Side-chain preferences of a nanobody modelled against TerA

The surface that the nanobody covers on TerA, a bacterial tellurium resistance protein, consists mostly of loops, with a few strand residues and the edge of a helix. It mixes basic side chains with small polar, aliphatic and aromatic ones. All structures and effects on binding described here are computed predictions, and none has been measured.

Target sequence, possibly a single domain of the protein: MTLAKSGDKRTVSLAKGGGNQPIHVNLNWNQQGGTRKRGLFSSGSTAPDLDLGCMYQMKDGSKGVIQPLGNRFGSRTAAPFIYLDKDDRSGASSDGENLYVLRPDLIHRVMVFAMIYEGANDFGSVGGRMTLKDQSGAETEIYLNNPSSNRTFCSVCLIEEASGDLTITKEERYFSGHSDADNYYRFGFRWTAGSK

Starting nanobody: QVQLQESGGGLVQAGGSLRLSCAASGSSLSIYNVGWYRQAPGKQRELVAAIQVDDDTRYANSVKGRFTISRDNAANTVYLQMNSLKPEDTAVYYCNVNRDDDDPFGDDYWGQGTQVTVSS

Residues are numbered sequentially along each chain, without an antibody numbering scheme. In the starting model, the binder's CDR1 touches target N71, and CDR2 lies against target F73, S75, R76, Y83 and L84. CDR3 reaches from target G70, N71 and R72 across to H178 and the stretch from F189 to W191. Each variant is built on, and compared with, the best design so far, called the incumbent.

(1) D108Q, in CDR3, ranks far worse than the starting design. Binder D108 forms a salt bridge with target R72, and with glutamine in its place the complex cannot be modelled with confidence. Glutamine can still form hydrogen bonds, but it is longer and uncharged, which suggests that the charge pairing helps to seat the loop. The starting design remains the incumbent.

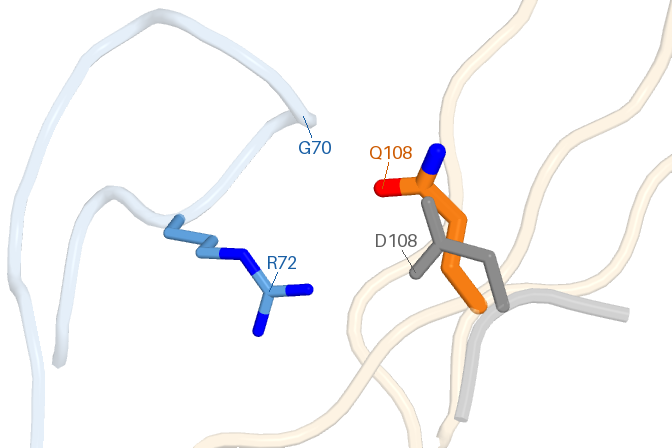
Binder edit D108Q beside target G70 and R72, with the old side chain in gray, the new one in orange and target residues in blue. The close-ups each come from a single predicted structure, whose polar contacts are dashed; the description keeps to bonds found in a majority of the models.

(2) The CDR1 edit V34L ranks worse and is dropped. Binder V34 hydrogen-bonds to target N71 through its backbone, and the variant has no reliable pose. Leucine offers the same backbone groups, so the contact alone does not explain the loss. The longer side chain may disturb the local structure that presents them.

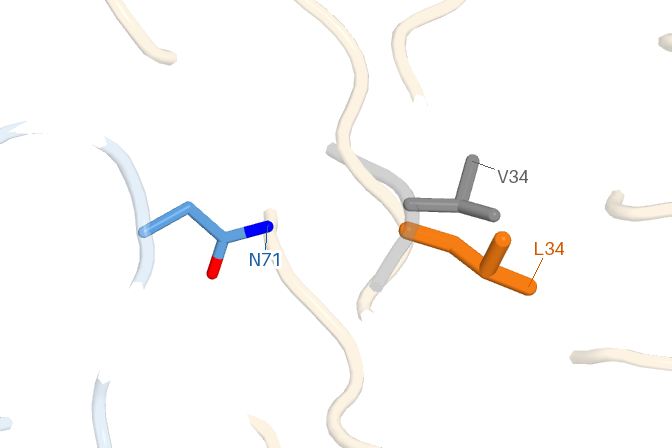
Binder edit V34L, shown with target N71.

(3) With D103N in CDR3, the design ranks better. Binder D103 both packs against target R190 and forms a salt bridge with it. Asparagine keeps the packing without the charge pair, and neighboring binder D102 now rests against target K63. Since the two side chains are nearly the same shape, one inference is that fit matters more here than charge, and that a run of four aspartates settles more easily with this one neutralized. D103N enters the incumbent.

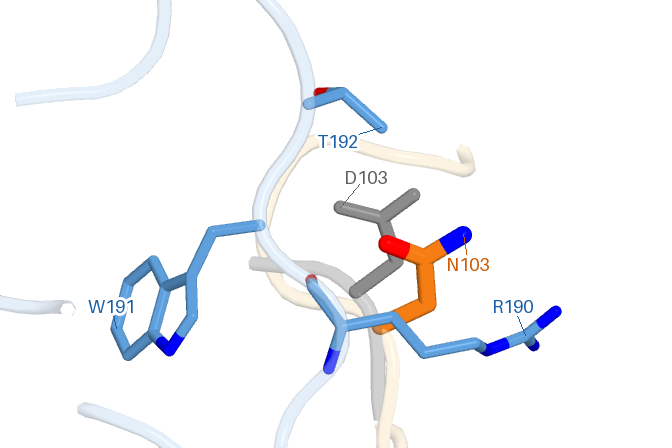
Binder edit D103N near target R190, W191 and T192.

(4) I31S, in CDR1, leaves the ranking about the same. Neither isoleucine nor serine makes a persistent contact with the target, which probably explains why so different a side chain is tolerated. A hydrogen bond appears elsewhere, between binder N61 and target D88, with no evident benefit. The incumbent keeps I31.

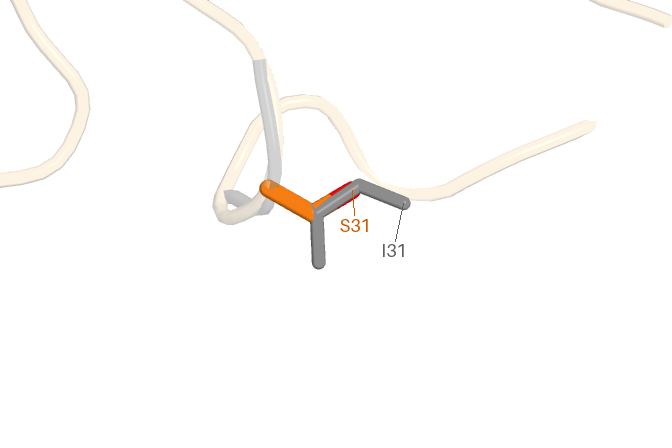
Binder edit I31S, with no target residue close enough to be drawn.

(5) Together, the CDR2 edits V53P, D54S and R58Q rank worse. Proline gives up the faint contact of binder V53 with target S75. Serine loses the hydrogen bond from binder D54 to the backbone of target R76, and only grazes target S75 and A78. Glutamine preserves much of what binder R58 does at target F73, Y83 and L84, while trading packing on target K86 for a hydrogen bond to its backbone. Binder D56 takes up contact with target S75, and binder D102 leaves target K63. A looser hold by the tip of CDR2 is plausible, but no single edit can be blamed, and none is kept.

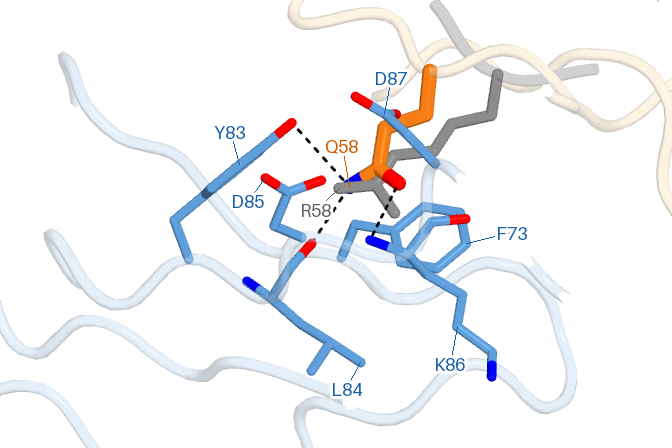
Binder edit R58Q among target F73, Y83, L84, D85, K86 and D87.

(6) A variant combining G35V in CDR1, T57F in CDR2 and D100Q in CDR3 ranks far worse. In the incumbent, binder G35 just reaches target N71, the backbone of binder T57 bonds to target K86, and binder D100 lies loosely near target Y56, V65, I66, R72 and P80. No dependable pose emerges for the variant. All three edits add bulk, so crowding is possible, but their effects cannot be separated. The incumbent stands.

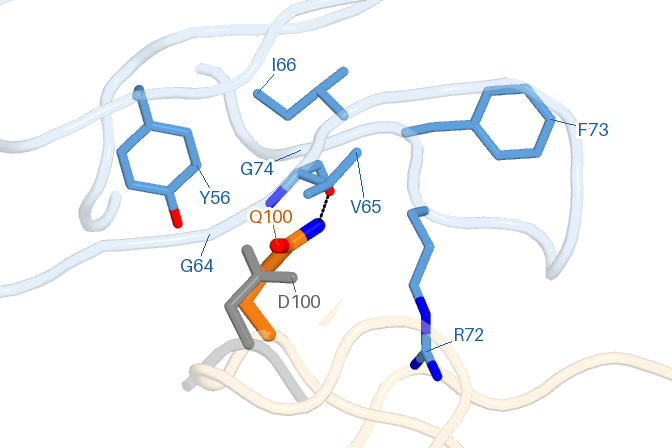
Binder edit D100Q with target Y56, G64, V65, I66, R72, F73 and G74.

(7) D54S in CDR2, joined by D100L and F105W in CDR3, ranks better. Where binder D100 made only glancing contacts, leucine packs against target I66, R72 and P80. Isoleucine, proline and the aliphatic stem of an arginine offer a largely nonpolar surface, which should suit leucine better than a carboxylate. Binder F105 lay against target R72 and W191, whereas the larger tryptophan ring lies against target H178 and W191. Binder S54 stays on target S75 and hydrogen-bonds to it, but lacks the bond to the backbone of target R76. The gain belongs to the set, and all three edits are carried forward.

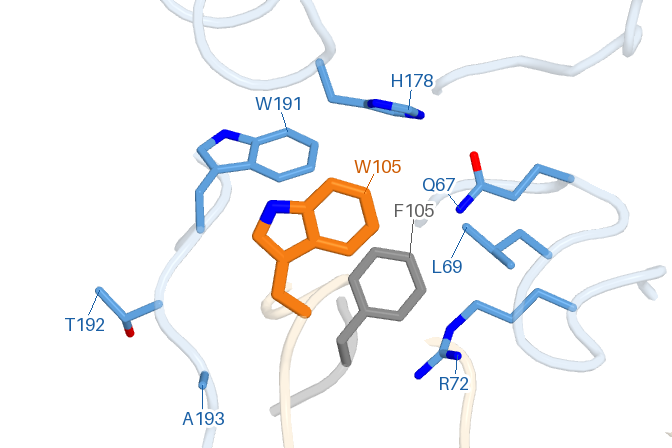
Binder edit F105W amid target Q67, L69, R72, H178, W191, T192 and A193.

(8) Restoring the aspartate with S54D ranks better still, giving a new incumbent. Binder D54 gives up the serine's hydrogen bond to target S75, keeps the packing, and bonds to the backbone of target R76 and T77. A short carboxylate is well suited to accepting hydrogen bonds from the backbone amides of a loop. This result also implies that the preceding gain comes from D100L, F105W or both, in spite of the serine.

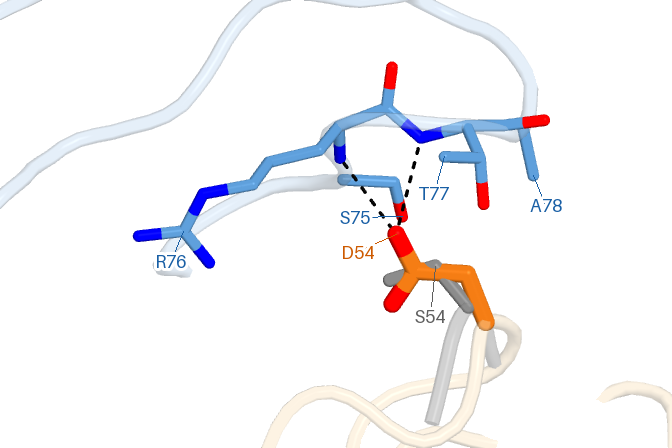
Binder edit S54D beside target S75, R76, T77 and A78.

(9) The ranking is essentially unchanged by D101T in CDR3. Both side chains merely brush target K63, G64 and F189, so the position seems peripheral. Elsewhere, binder V34 loses its backbone bond to target N71. Binder D54 exchanges its packing on target S75 and its bond to the target T77 backbone for a hydrogen bond to that serine. These shifts carry no apparent net cost, and the incumbent retains D101.

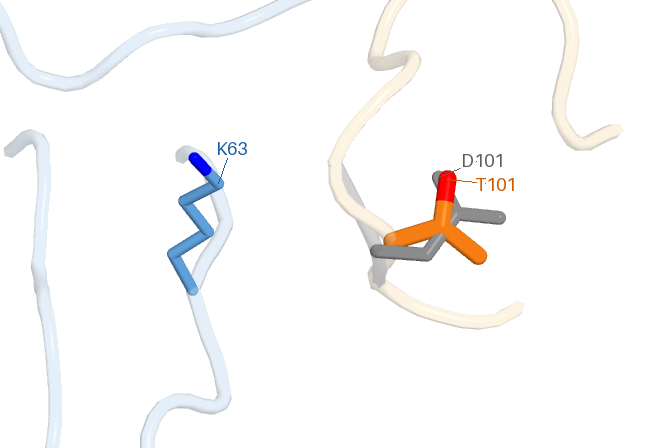
Binder edit D101T next to target K63.

(10) D56H and R58M in CDR2, made with N98G in CDR3, rank far worse. In the incumbent, binder D56 forms a salt bridge with target R76, and binder R58 packs on target F73 while bonding to the backbone of target L84. Binder N98 bonds to the backbone of target G70 and N71 and rests against target R72. The new residues lack, respectively, the negative charge, the guanidinium group and any side chain at all, and the model finds no convincing placement. Any of these losses could be responsible, and the set is discarded.

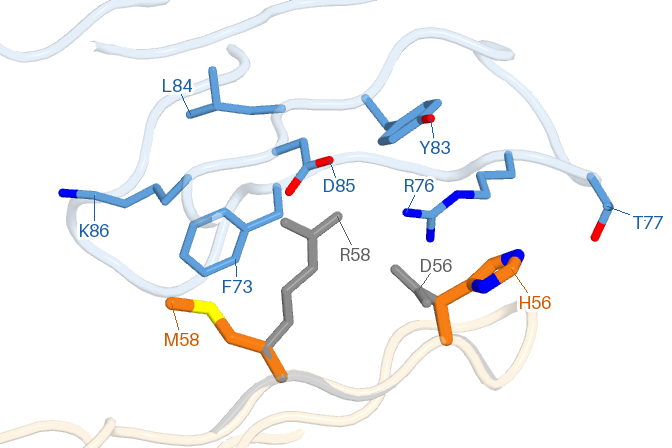
Binder edits R58M and D56H, laid onto the earlier design's pose, with target F73, R76, T77, Y83, L84, D85 and K86.

(11) D54L ranks far worse than the incumbent and is not kept. Leucine packs against target T77 and A78, but the aspartate's contact with target S75 and its bonds to the backbone of target R76 and T77 are gone. Binder R58 gains packing and a hydrogen bond at target Y83, without rescuing the variant. Nonpolar contact appears to be a poor substitute for hydrogen bonding at this CDR2 position.

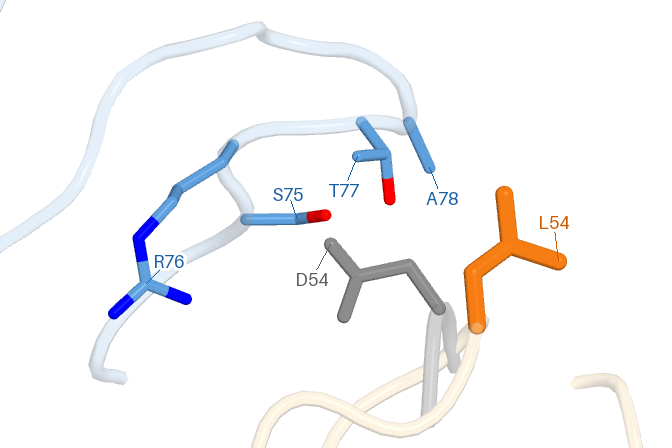
Binder edit D54L against target S75, R76, T77 and A78.

(12) For G35L, in CDR1, the ranking is far worse. Leucine packs on target N71, which glycine hardly reaches, and binder Y37 gains a hydrogen bond to the same residue. However, binder V34 loses its backbone bond there, and binder D54 switches from the backbone of target R76 and T77 to the side chains of target S75 and T77. Changes this far apart suggest that the added bulk shifts the binder on the target. Glycine stays.

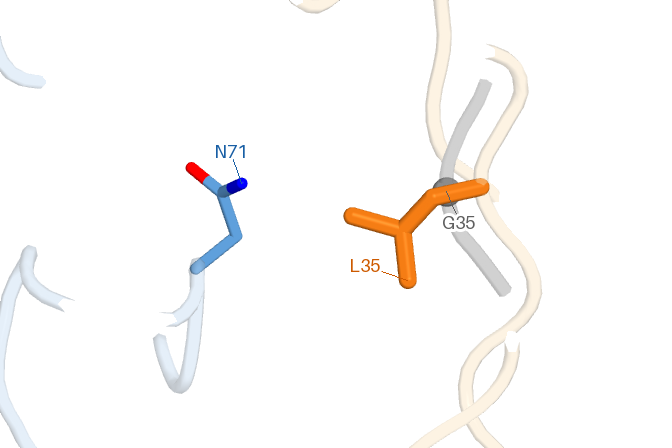
Binder edit G35L, shown with target N71.

(13) N103Y ranks worse, so the incumbent keeps its asparagine. Binder N103 packs on target R190, while tyrosine lies against target K63, G188 and F189 and bonds to the backbone of target G188. Binder L100 and W105 gain contact with target G74 and V65, respectively. Against that, binder D102 loses both its packing on target K63 and its backbone pairing with target R190, and binder P104 leaves target V65. The large ring seems to make its new contacts at the expense of its neighbors in CDR3.

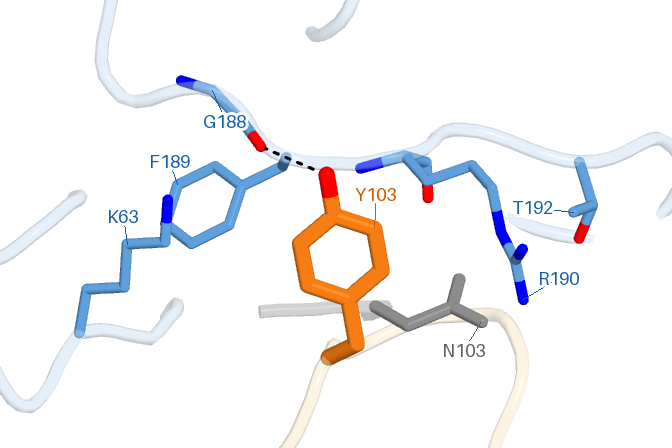
Binder edit N103Y among target K63, G188, F189, R190 and T192.

(14) The CDR2 edit D54M ranks far worse and is set aside. Methionine packs only on target A78, replacing neither the aspartate's contact with target S75 nor its bonds to the backbone of target R76 and T77. A flexible nonpolar chain thus fails much as branched leucine does, which supports a need for a small polar group here.

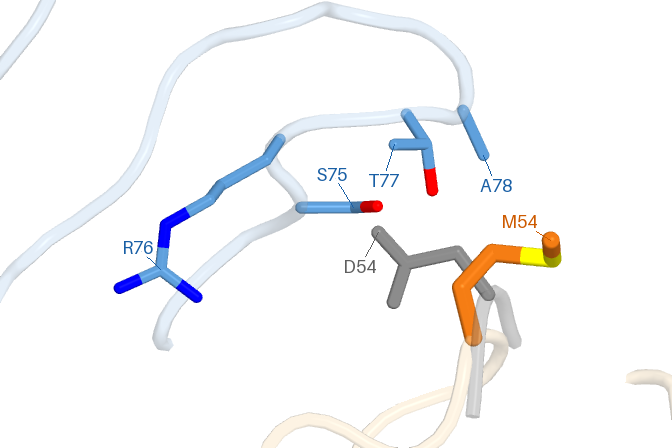
Binder edit D54M near target S75, R76, T77 and A78.

(15) Changing CDR2 by D56Q gives a design that ranks worse. The salt bridge from binder D56 to target R76 becomes a neutral hydrogen bond, and binder D54 loses its bond to the backbone of target T77. A new backbone pairing between binder W105 and target G194 does not compensate. The charge on the aspartate probably contributes to predicted binding, and the incumbent keeps it.

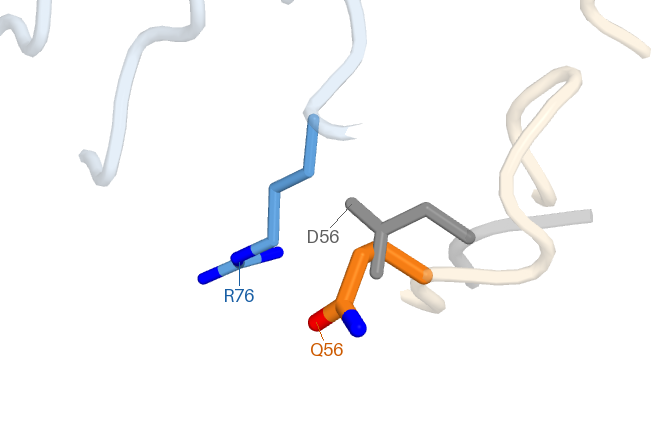
Binder edit D56Q beside target R76.

(16) G35D, in CDR1, ranks far worse and is not adopted. Binder G35 has only slight contact with target N71, and with aspartate there the pose becomes too uncertain to interpret. Leucine and aspartate differ sharply in chemistry yet both do badly, as does the combination containing valine. The likeliest inference is that this position has little room for a side chain, or needs the backbone freedom of glycine.

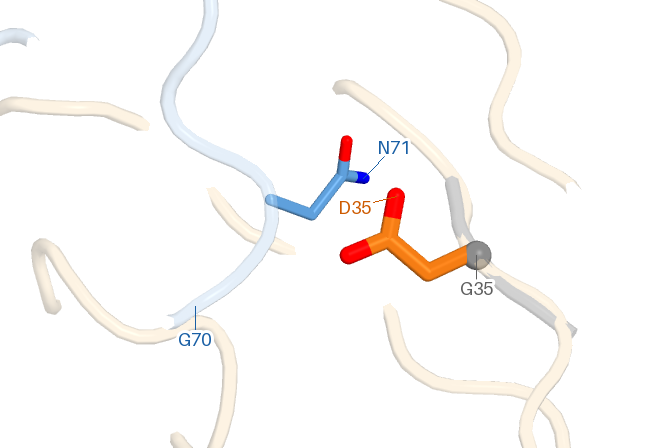
Binder edit G35D, laid onto the earlier design's pose, with target G70 and N71.

The best design overall is variant 8, which differs from the start by D100L, D103N and F105W, all in CDR3. It ranks far better than the starting nanobody, and its interface is predicted with confidence. That model also includes a salt bridge between binder framework residue K64 and target D87.

Final nanobody: QVQLQESGGGLVQAGGSLRLSCAASGSSLSIYNVGWYRQAPGKQRELVAAIQVDDDTRYANSVKGRFTISRDNAANTVYLQMNSLKPEDTAVYYCNVNRLDDNPWGDDYWGQGTQVTVSS

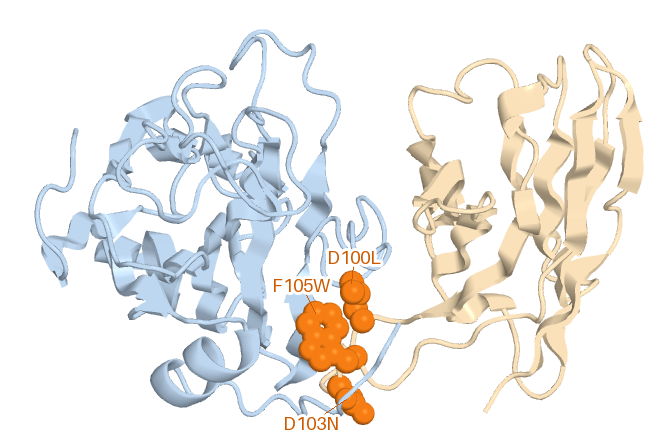
The whole final complex, with the target in pale blue, the binder in pale orange and the side chains that differ from the start as orange spheres.

Against this surface of TerA, the predictions favor acidic side chains at particular binder positions: D108 opposite target R72, D56 opposite target R76, and D54 against the backbone of target R76 and T77. At binder position 103, beside target R190, they prefer a compact neutral amide to either aspartate or tyrosine. They also favor nonpolar packing in CDR3, with binder L100 on target I66, R72 and P80, and binder W105 on target H178 and W191, although these two edits are supported only as a pair. Binder P104 packs on target V65, F189 and W191 but is untested, while the contacts of binder R58 and N98 are probed only in combinations. Binder positions 31 and 101 tolerate the small polar residues tried. The changes to avoid, by these predictions, are a side chain at binder position 35, a longer one at 34, a nonpolar one at 54, a bulky ring at 103, and loss of the negative charge at 56 or 108.